Designing a nanobody against ribosomal protein L22

The site on bacterial 50S ribosomal protein L22 posed a problem of mixed chemistry. Its largely helical surface set aliphatic side chains right beside polar and charged ones, so a binder had to cover the former without stranding the latter away from water or a hydrogen-bonding partner. All structures and binding effects described here were predicted, and none was measured.

Target sequence: MMSSKVMPRSKGLNLRCKPQMINRAAHRVRGMAVSDAILRLTSQNDKASRLLLKLLNEAIANAEHNLELPSASLFVSCINVGKGVAMKRFRPVMRGMAHKYKKRTTNVEIILGTGEANG

Starting nanobody: EVQLVESGGGLVQAGGSLRLSCVASGIDISYDMLAWYRQPPGNERDWVATIINSITVYADSVKGRFTVSRDNAKNTLYLQMNSLEPEDTATYYCWDLDYEIWGQGTLVTVSS

Predicted starting complex, target first:
């Protein structure tokens, strides 16, 4: 029977893009209808926008296939951006030596809503 | 081998129509994010249209004239171009955003 509202969502864990870059791109599309968000992200030519677009596509597919929601009514309700694990890496800097460095990653969750964005 | 191959380009008079095809091989594009881009002579590659699931979005310059669609049975992306103008002259490319691969392009020339 009718249950609590289920909001379509997608997650990307430990994405190889700095949180600051992802959050900047996310700010530009929060609250938009998915068609407008797609337009905005497609017109931007950077890594963060492409990663968000992939996550947006997954959330839309979830809404259409798993929840049977019309995609025309979907909007970007929330994008949660957080720091992922820092991957410790080594690179050779001298013969027989390695330099430790960190490679930052980002966790992202996109949550879609239906109907009015102010709901 | 994974590749996208565009076809259907050619010479057309202003006001005419063409339908471009992009056939995928080595991958199933049924649920991929797909786009058309174009590169006018001597210019950068410009976005034309995107299809994601059931949602299509278009650049302002082509809205109402171009229609993107896909045929999953043929693993093919289409671009129907109507009311062509000389400014539409370009090499048209399909792009699969999920696999990050481009097709080879097909030239469209619109004469006045």
């Amino acid at each position: 029977m009718m249950s609590s509202k289920v909001m379509p969502r997608s997650k990307g864990l430990n994405l190889r893009c700095k949180p600051q870059m992802i959050n900047r791109a996310a700010h530009r599309v929060r609250g938009m209808a998915v068609s407008d968000a797609i337009l905005r992200l497609t017109s931007q030519n950077d890594k963060a926008s492409r990663l968000l677009l992939k996550l947006l596509n997954e959330a839309i597919a979830n809404a259409e296939h798993n929840l049977e929601l019309p995609s025309a009514s979907l909007f970007v309700s929330c994008i949660n951006v957080g720091k992922g694990v820092a991957m410790k890496r080594f690179r050779p800097v001298m013969r027989g030596m390695a330099h430790k460095y960190k490679k930052r990653t980002t966790n992202v969750e996109i949550i879609l809503g239906t109907g009015e964005a102010n709901g | 081998e994974v590749q996208l191959v565009e076809s259907g380009g050619g010479l057309v008079q202003a006001g005419g129509s063409l339908r471009l095809s992009c056939v995928a091989s080595g991958i199933d594009i049924s649920y991929d994010m797909l786009a058309w881009y174009r590169q006018p002579p001597g210019n950068e590659r410009d976005w034309v249209a995107t299809i994601i699931n059931s949602i299509t979005v278009y650049a302002d310059s082509v809205k109402g004239r171009f229609t993107v669609s896909r045929d999953n049975a043929k693993n093919t992306l289409y671009l129907q171009m109507n009311s062509l103008e000389p400014e539409d002259t370009a090499t048209y490319y399909c792009w699969d955003l999920d696999y990050e691969i481009w097709g080879q392009g097909t030239l469209v020339t619109v004469s006045s």

Residues were numbered sequentially along each chain, without an antibody scheme. In the starting model, the binder's CDR2 laid I52, I55 and V57 around target I38, while N53 and S54 of the same loop supplied hydrogen bonds. Binder Y31 and M33 in CDR1 rested on the helix bearing target N57, and framework W47 covered target L39 and T42. Each variant was made from the best design so far, called the baseline.

Variant 1. Next to the baseline, the I52->L and V57->S variant was predicted to bind worse. Binder I52 had lain against target I38 and N57, and binder V57 against target S35 and I38. The variant could not be placed reliably, so its new contacts were unknown. Leucine moved the branch point and serine replaced a nonpolar group with a hydroxyl, and either might have loosened the cover over target I38.

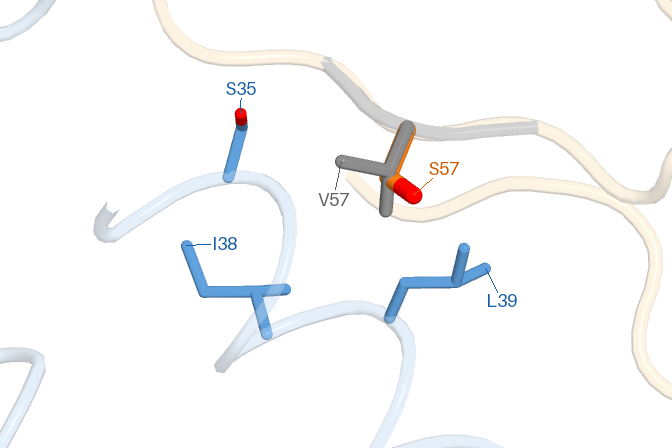
V57->S laid onto the baseline pose near target S35, I38 and L39, with the old side chain gray, the new one orange and target residues blue. Only one of the repeated predictions is pictured each time, with dashes for its possible hydrogen bonds; some don't hold up in repeat predictions, and the text doesn't count them.

Variant 2. In silico, affinity with Y31->D and I52->L declined relative to the baseline. The ring of binder Y31 had leaned on target H65, and aspartate offered a short, charged group in its place. No dependable complex emerged, and the loss of the ring could not be separated from the change of shape at binder position 52.

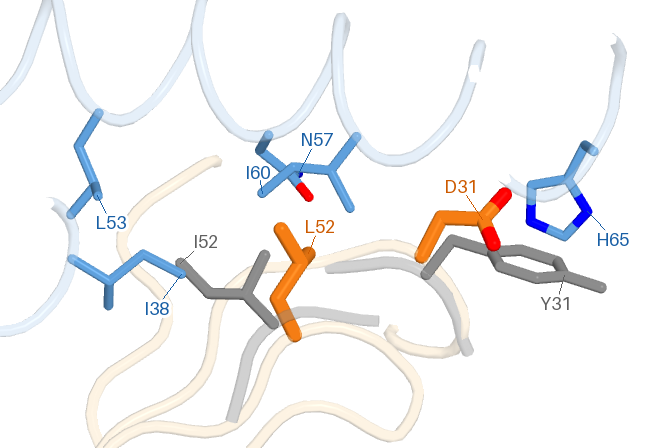
I52->L and Y31->D laid onto the baseline pose, with target I38, L53, N57, I60 and H65.

Variant 3. Computed against the baseline, I52->L with V57->A was negative for binding. Alanine kept binder position 57 nonpolar but had less reach toward target S35 and I38, and the binding geometry was again unresolved. Leucine at binder position 52 was the common suspect so far, although it had never been tested alone.

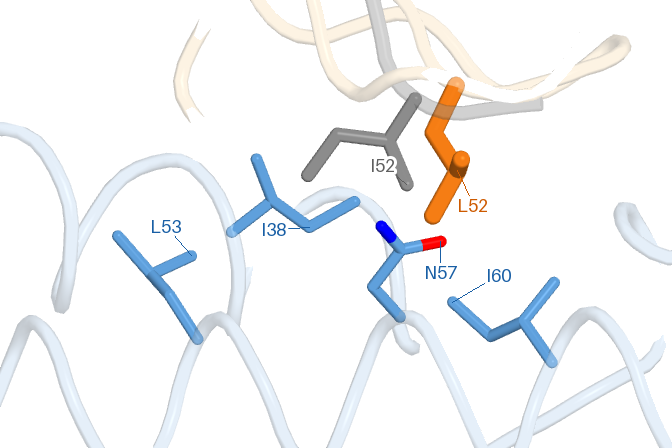
I52->L among target I38, L53, N57 and I60.

Variant 4. On this prediction, Y31->I with V57->N would make binding weaker. The pair removed the aromatic ring beside target H65 and put an amide where valine had met target S35 and I38. Burying that amide against a hydrocarbon could have been costly, but there was no trustworthy pose in which to check.

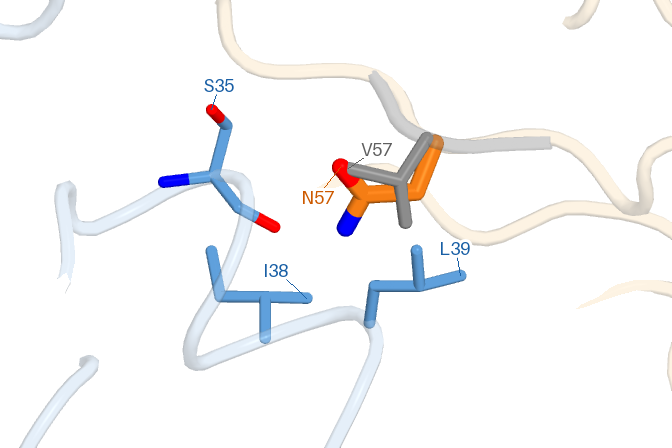
V57->N superposed on the baseline pose beside target S35, I38 and L39.

Variant 5. I55->H appeared, in the model, to render the binder less potent than the baseline. Binder I55 had sat in a mostly nonpolar patch formed by target V34, S35, I38, I60 and S71. With histidine the nanobody found no convincing placement. This single mutation suggested that the patch repaid a polar imidazole poorly for the water it had to shed.

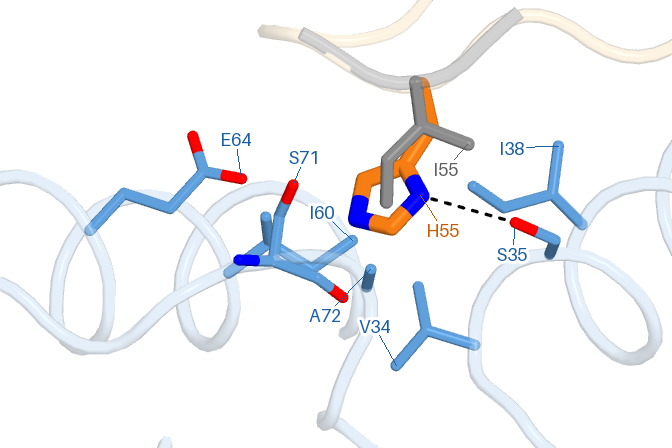
I55->H surrounded by target V34, S35, I38, I60 and S71.

Variant 6. Next to the baseline, the D28->S variant was predicted to bind about equally well. Neither side chain at this CDR1 position made lasting contact with the target, which probably explained why removing the charge mattered so little. The starting design remained the baseline.

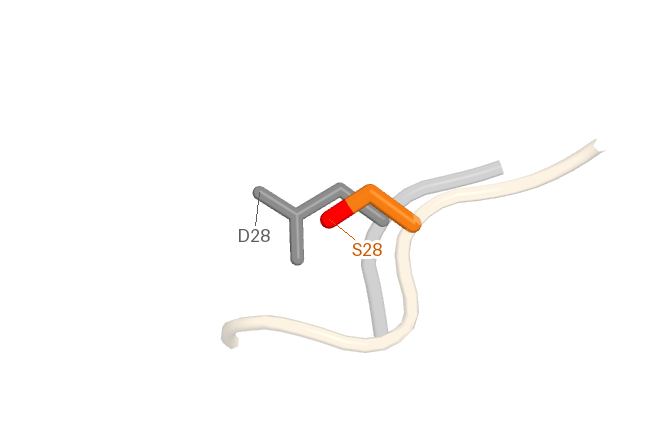
D28->S, with no target residue near enough to draw.

Variant 7. In silico, the affinity of the Y31->W and L97->K variant fell below the baseline's. Binder Y31 had met target H65, while L97 in CDR3 had only grazed target L53. The variant's pose was uncertain. The larger indole might have fitted badly, or the lysine might have been unwelcome near the positive charges of target R50 and K54.

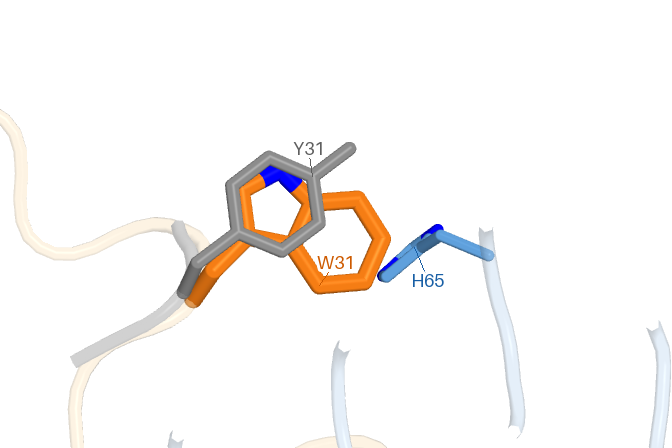
Y31->W laid onto the baseline pose next to target H65.

Variant 8. Computed against the baseline, I55->F was positive for binding. Phenylalanine kept the contacts with target V34, S35, I38, I60 and S71 and also reached L74 on a target strand. Given the histidine result, a ring as such was evidently insufficient, and the gain more likely came from filling the patch with a larger nonpolar surface. F55 was carried forward into the baseline.

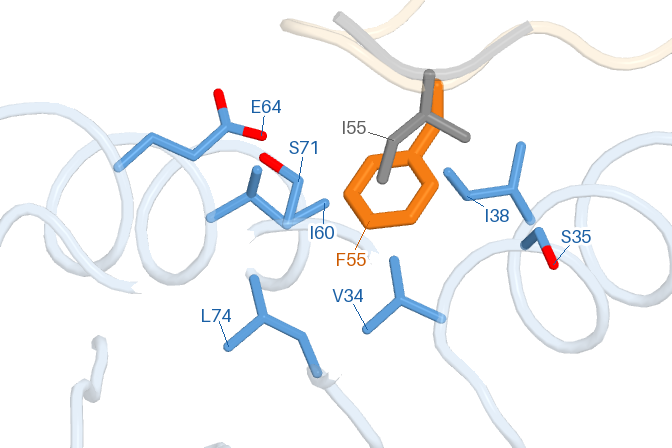
I55->F with target V34, S35, I38, I60, S71 and L74.

Variant 9. On this prediction, I52->T with F55->L would make binding much weaker. Threonine brought a hydroxyl to where isoleucine had met target I38 and N57, and leucine gave up the ring that had reached target L74. Both could have thinned the nonpolar core, but the variant gave no reliable structure, and the blame could not be divided.

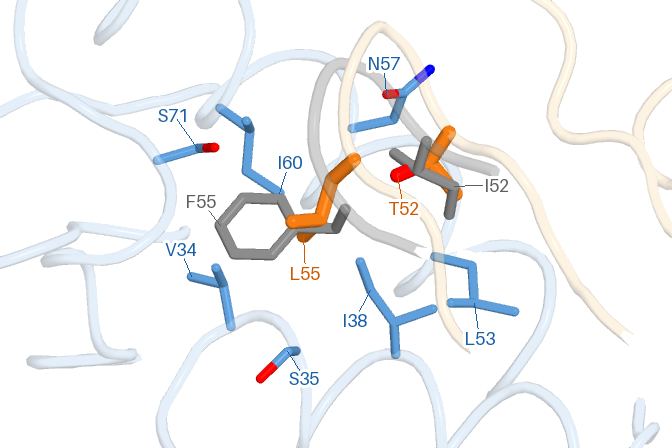
F55->L and I52->T near target V34, I38, L53, N57 and I60.

Variant 10. I52->T with L97->V looked, by computation, to render the binder far less potent than the baseline. Binder L97 had merely brushed target L53 and K54, whereas binder I52 had been seated against target I38 and N57. No pose could be trusted, but another large loss involving threonine pointed toward polarity at binder position 52 as the likelier cause.

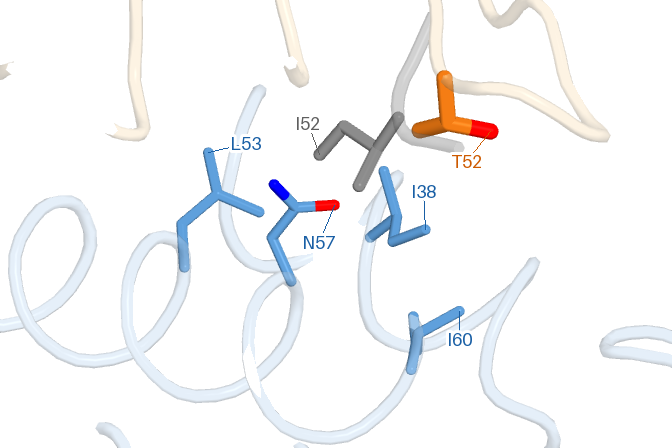
I52->T beside target I38, L53, N57 and I60.

Variant 11. Next to the baseline, the N53->I and F55->I variant was predicted to bind far worse. Binder N53 had hydrogen-bonded to target N57 and H65 while touching target I60. An isoleucine side chain could form no such bonds, and the other mutation undid the earlier gain from phenylalanine. Both plausibly contributed, though the new contacts could not be established.

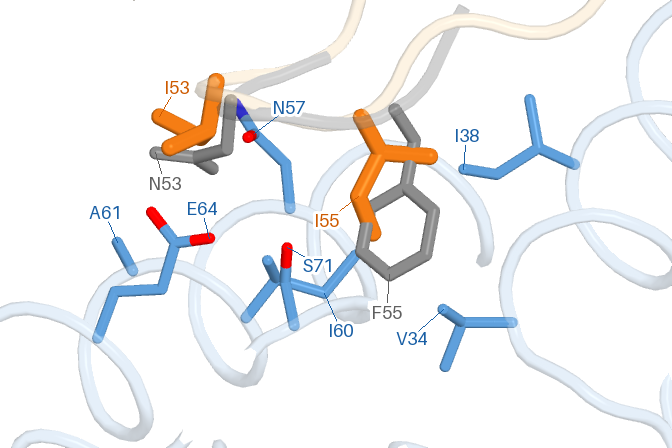
F55->I and N53->I with target V34, I38, N57, I60 and A61.

Variant 12. In silico, the N53->Q variant's affinity improved greatly over the baseline. Glutamine kept the hydrogen bond to target N57 and the contact with I60, and added packing against target A61, although the bond to target H65 was absent from this model. The extra methylene probably let the amide sit more comfortably along the helix, but so modest a change in contacts did not fully explain the size of the gain. Q53 joined F55 in the baseline.

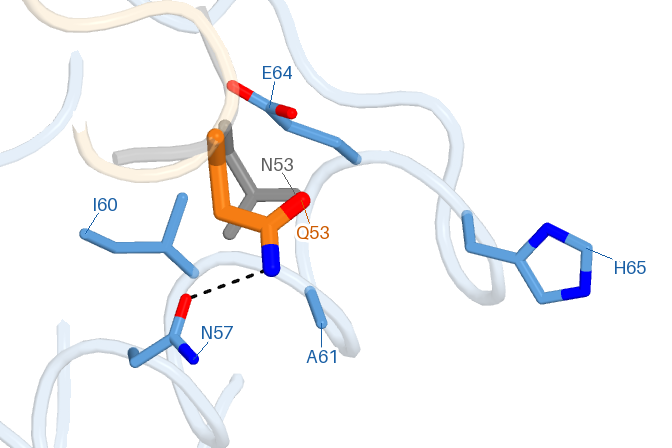
N53->Q alongside target N57, I60, A61, E64 and H65.

Variant 13. Computed against the baseline, M33->H with I52->Q was strongly negative for binding. Binder M33 had stretched across target L53, K54 and N57, and binder I52 had bridged target I38 and N57. No well-defined complex formed. Both mutations put polar groups where nonpolar ones had packed, presumably without partners to compensate for burial.

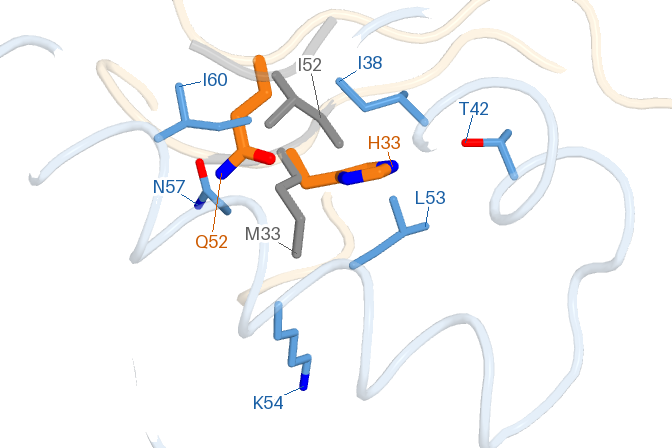
M33->H and I52->Q overlaid on the baseline pose, with target I38, L53, K54 and N57.

Variant 14. On this prediction, Q53->T would make binding much weaker. Glutamine had bonded to target N57 and lain over target I60 and A61, and its replacement left the pose undetermined. Threonine could hydrogen-bond in principle, so polarity alone seemed inadequate here. Its short, branched side chain probably lacked the reach and geometry of an amide.

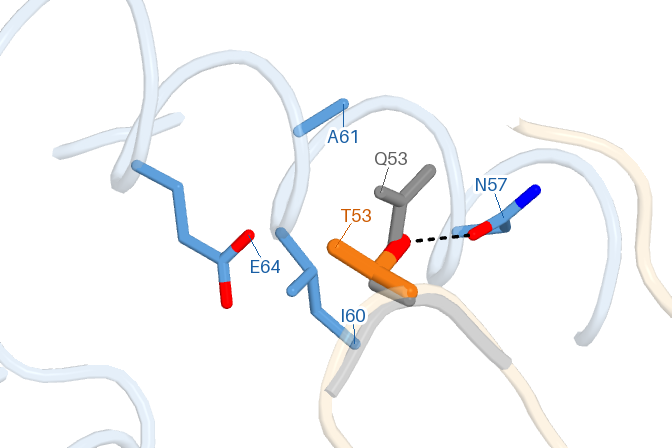
Q53->T facing target N57, I60, A61 and E64.

Variant 15. M33->V with I52->V appeared, in the model, to render the binder more potent than the baseline. Binder V33 kept target L53 and N57 but lost K54, while binder V52 preserved the contacts with target I38 and N57. In CDR3, W95 now met target R50, and L97 settled against target R50 and L53. The smaller side chains may have let that loop come closer, though neither mutation could be credited alone. Both entered the baseline.

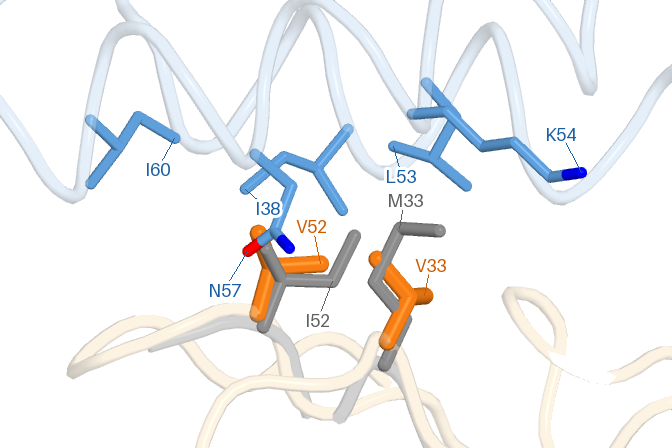
I52->V and M33->V against target I38, L53, K54, N57 and I60.

Variant 16. Next to the baseline, the D32->H variant was expected to bind about as well. Aspartate and histidine alike only skimmed target N57, so this CDR1 side chain seemed too peripheral to matter much. The mutation was not kept.

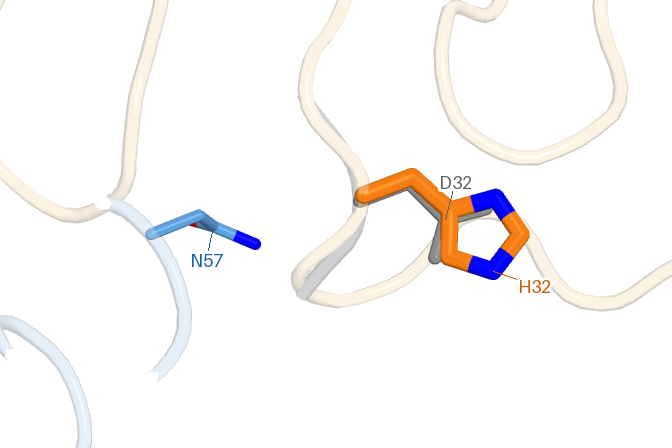
D32->H near target N57.

Variant 17. In silico, affinity with D32->Y and F55->L was roughly on par with the baseline. Binder Y32 still hardly reached target N57, and binder L55 held target V34, I38, I60 and S71 but lost S35 and L74. Elsewhere, binder S54 gained a backbone hydrogen bond to target E64, binder D98 met target K54, and binder E100 formed a salt bridge with target R50. These gains may have offset the lost packing. The tolerance of leucine also cast further suspicion on threonine in variant 9, although the background differed. Neither mutation was retained.

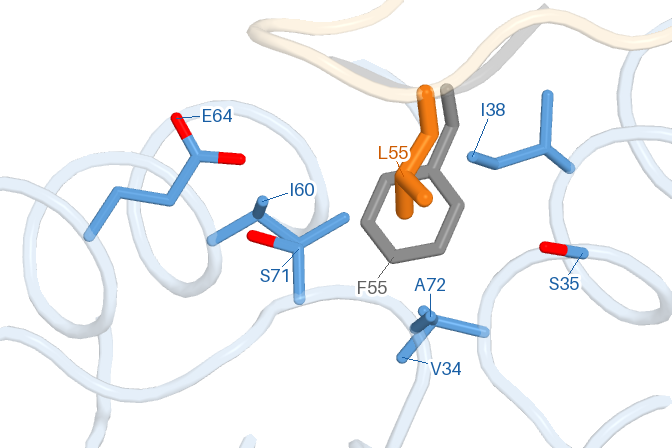
F55->L among target V34, S35, I38, I60 and S71.

The best design was variant 15, which carried M33->V, I52->V, N53->Q and I55->F. It was predicted to bind far better than the starting nanobody, and its interface was modelled with confidence.

Final sequence: EVQLVESGGGLVQAGGSLRLSCVASGIDISYDVLAWYRQPPGNERDWVATIVQSFTVYADSVKGRFTVSRDNAKNTLYLQMNSLEPEDTATYYCWDLDYEIWGQGTLVTVSS

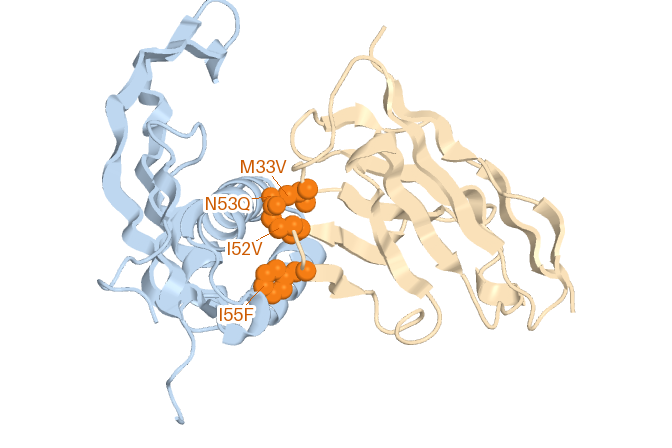
The whole final complex, with the target pale blue, the binder pale orange and the side chains that differ from the start as orange spheres.

Overall, the predictions favored an interface carried by CDR2. Binder position 55 called for a sizeable nonpolar side chain against target V34, I38 and I60, with phenylalanine reaching target L74 and leucine tolerated in one combination. Binder position 53 called for an amide, preferably glutamine, which in the final model bonded to both target N57 and H65. At binder positions 33 and 52, compact valines were favored as a pair, over target L53, N57 and I38.

Around that core, the favored design kept binder Y31 on target H65, binder W47 on target L39 and T42, binder V57 on target I38 and L39, and binder S54 bonded to target E64 and S71. CDR3 covered the basic edge, with W95 and L97 against target R50 and E100 paired with target K54. The predictions argued against histidine at binder position 55 and against losing the amide at 53. Less directly, since those mutations came in pairs, they also disfavored leucine or polar side chains at 52 and replacing binder Y31 or V57. The changes tried at binder positions 28 and 32 offered no evident benefit.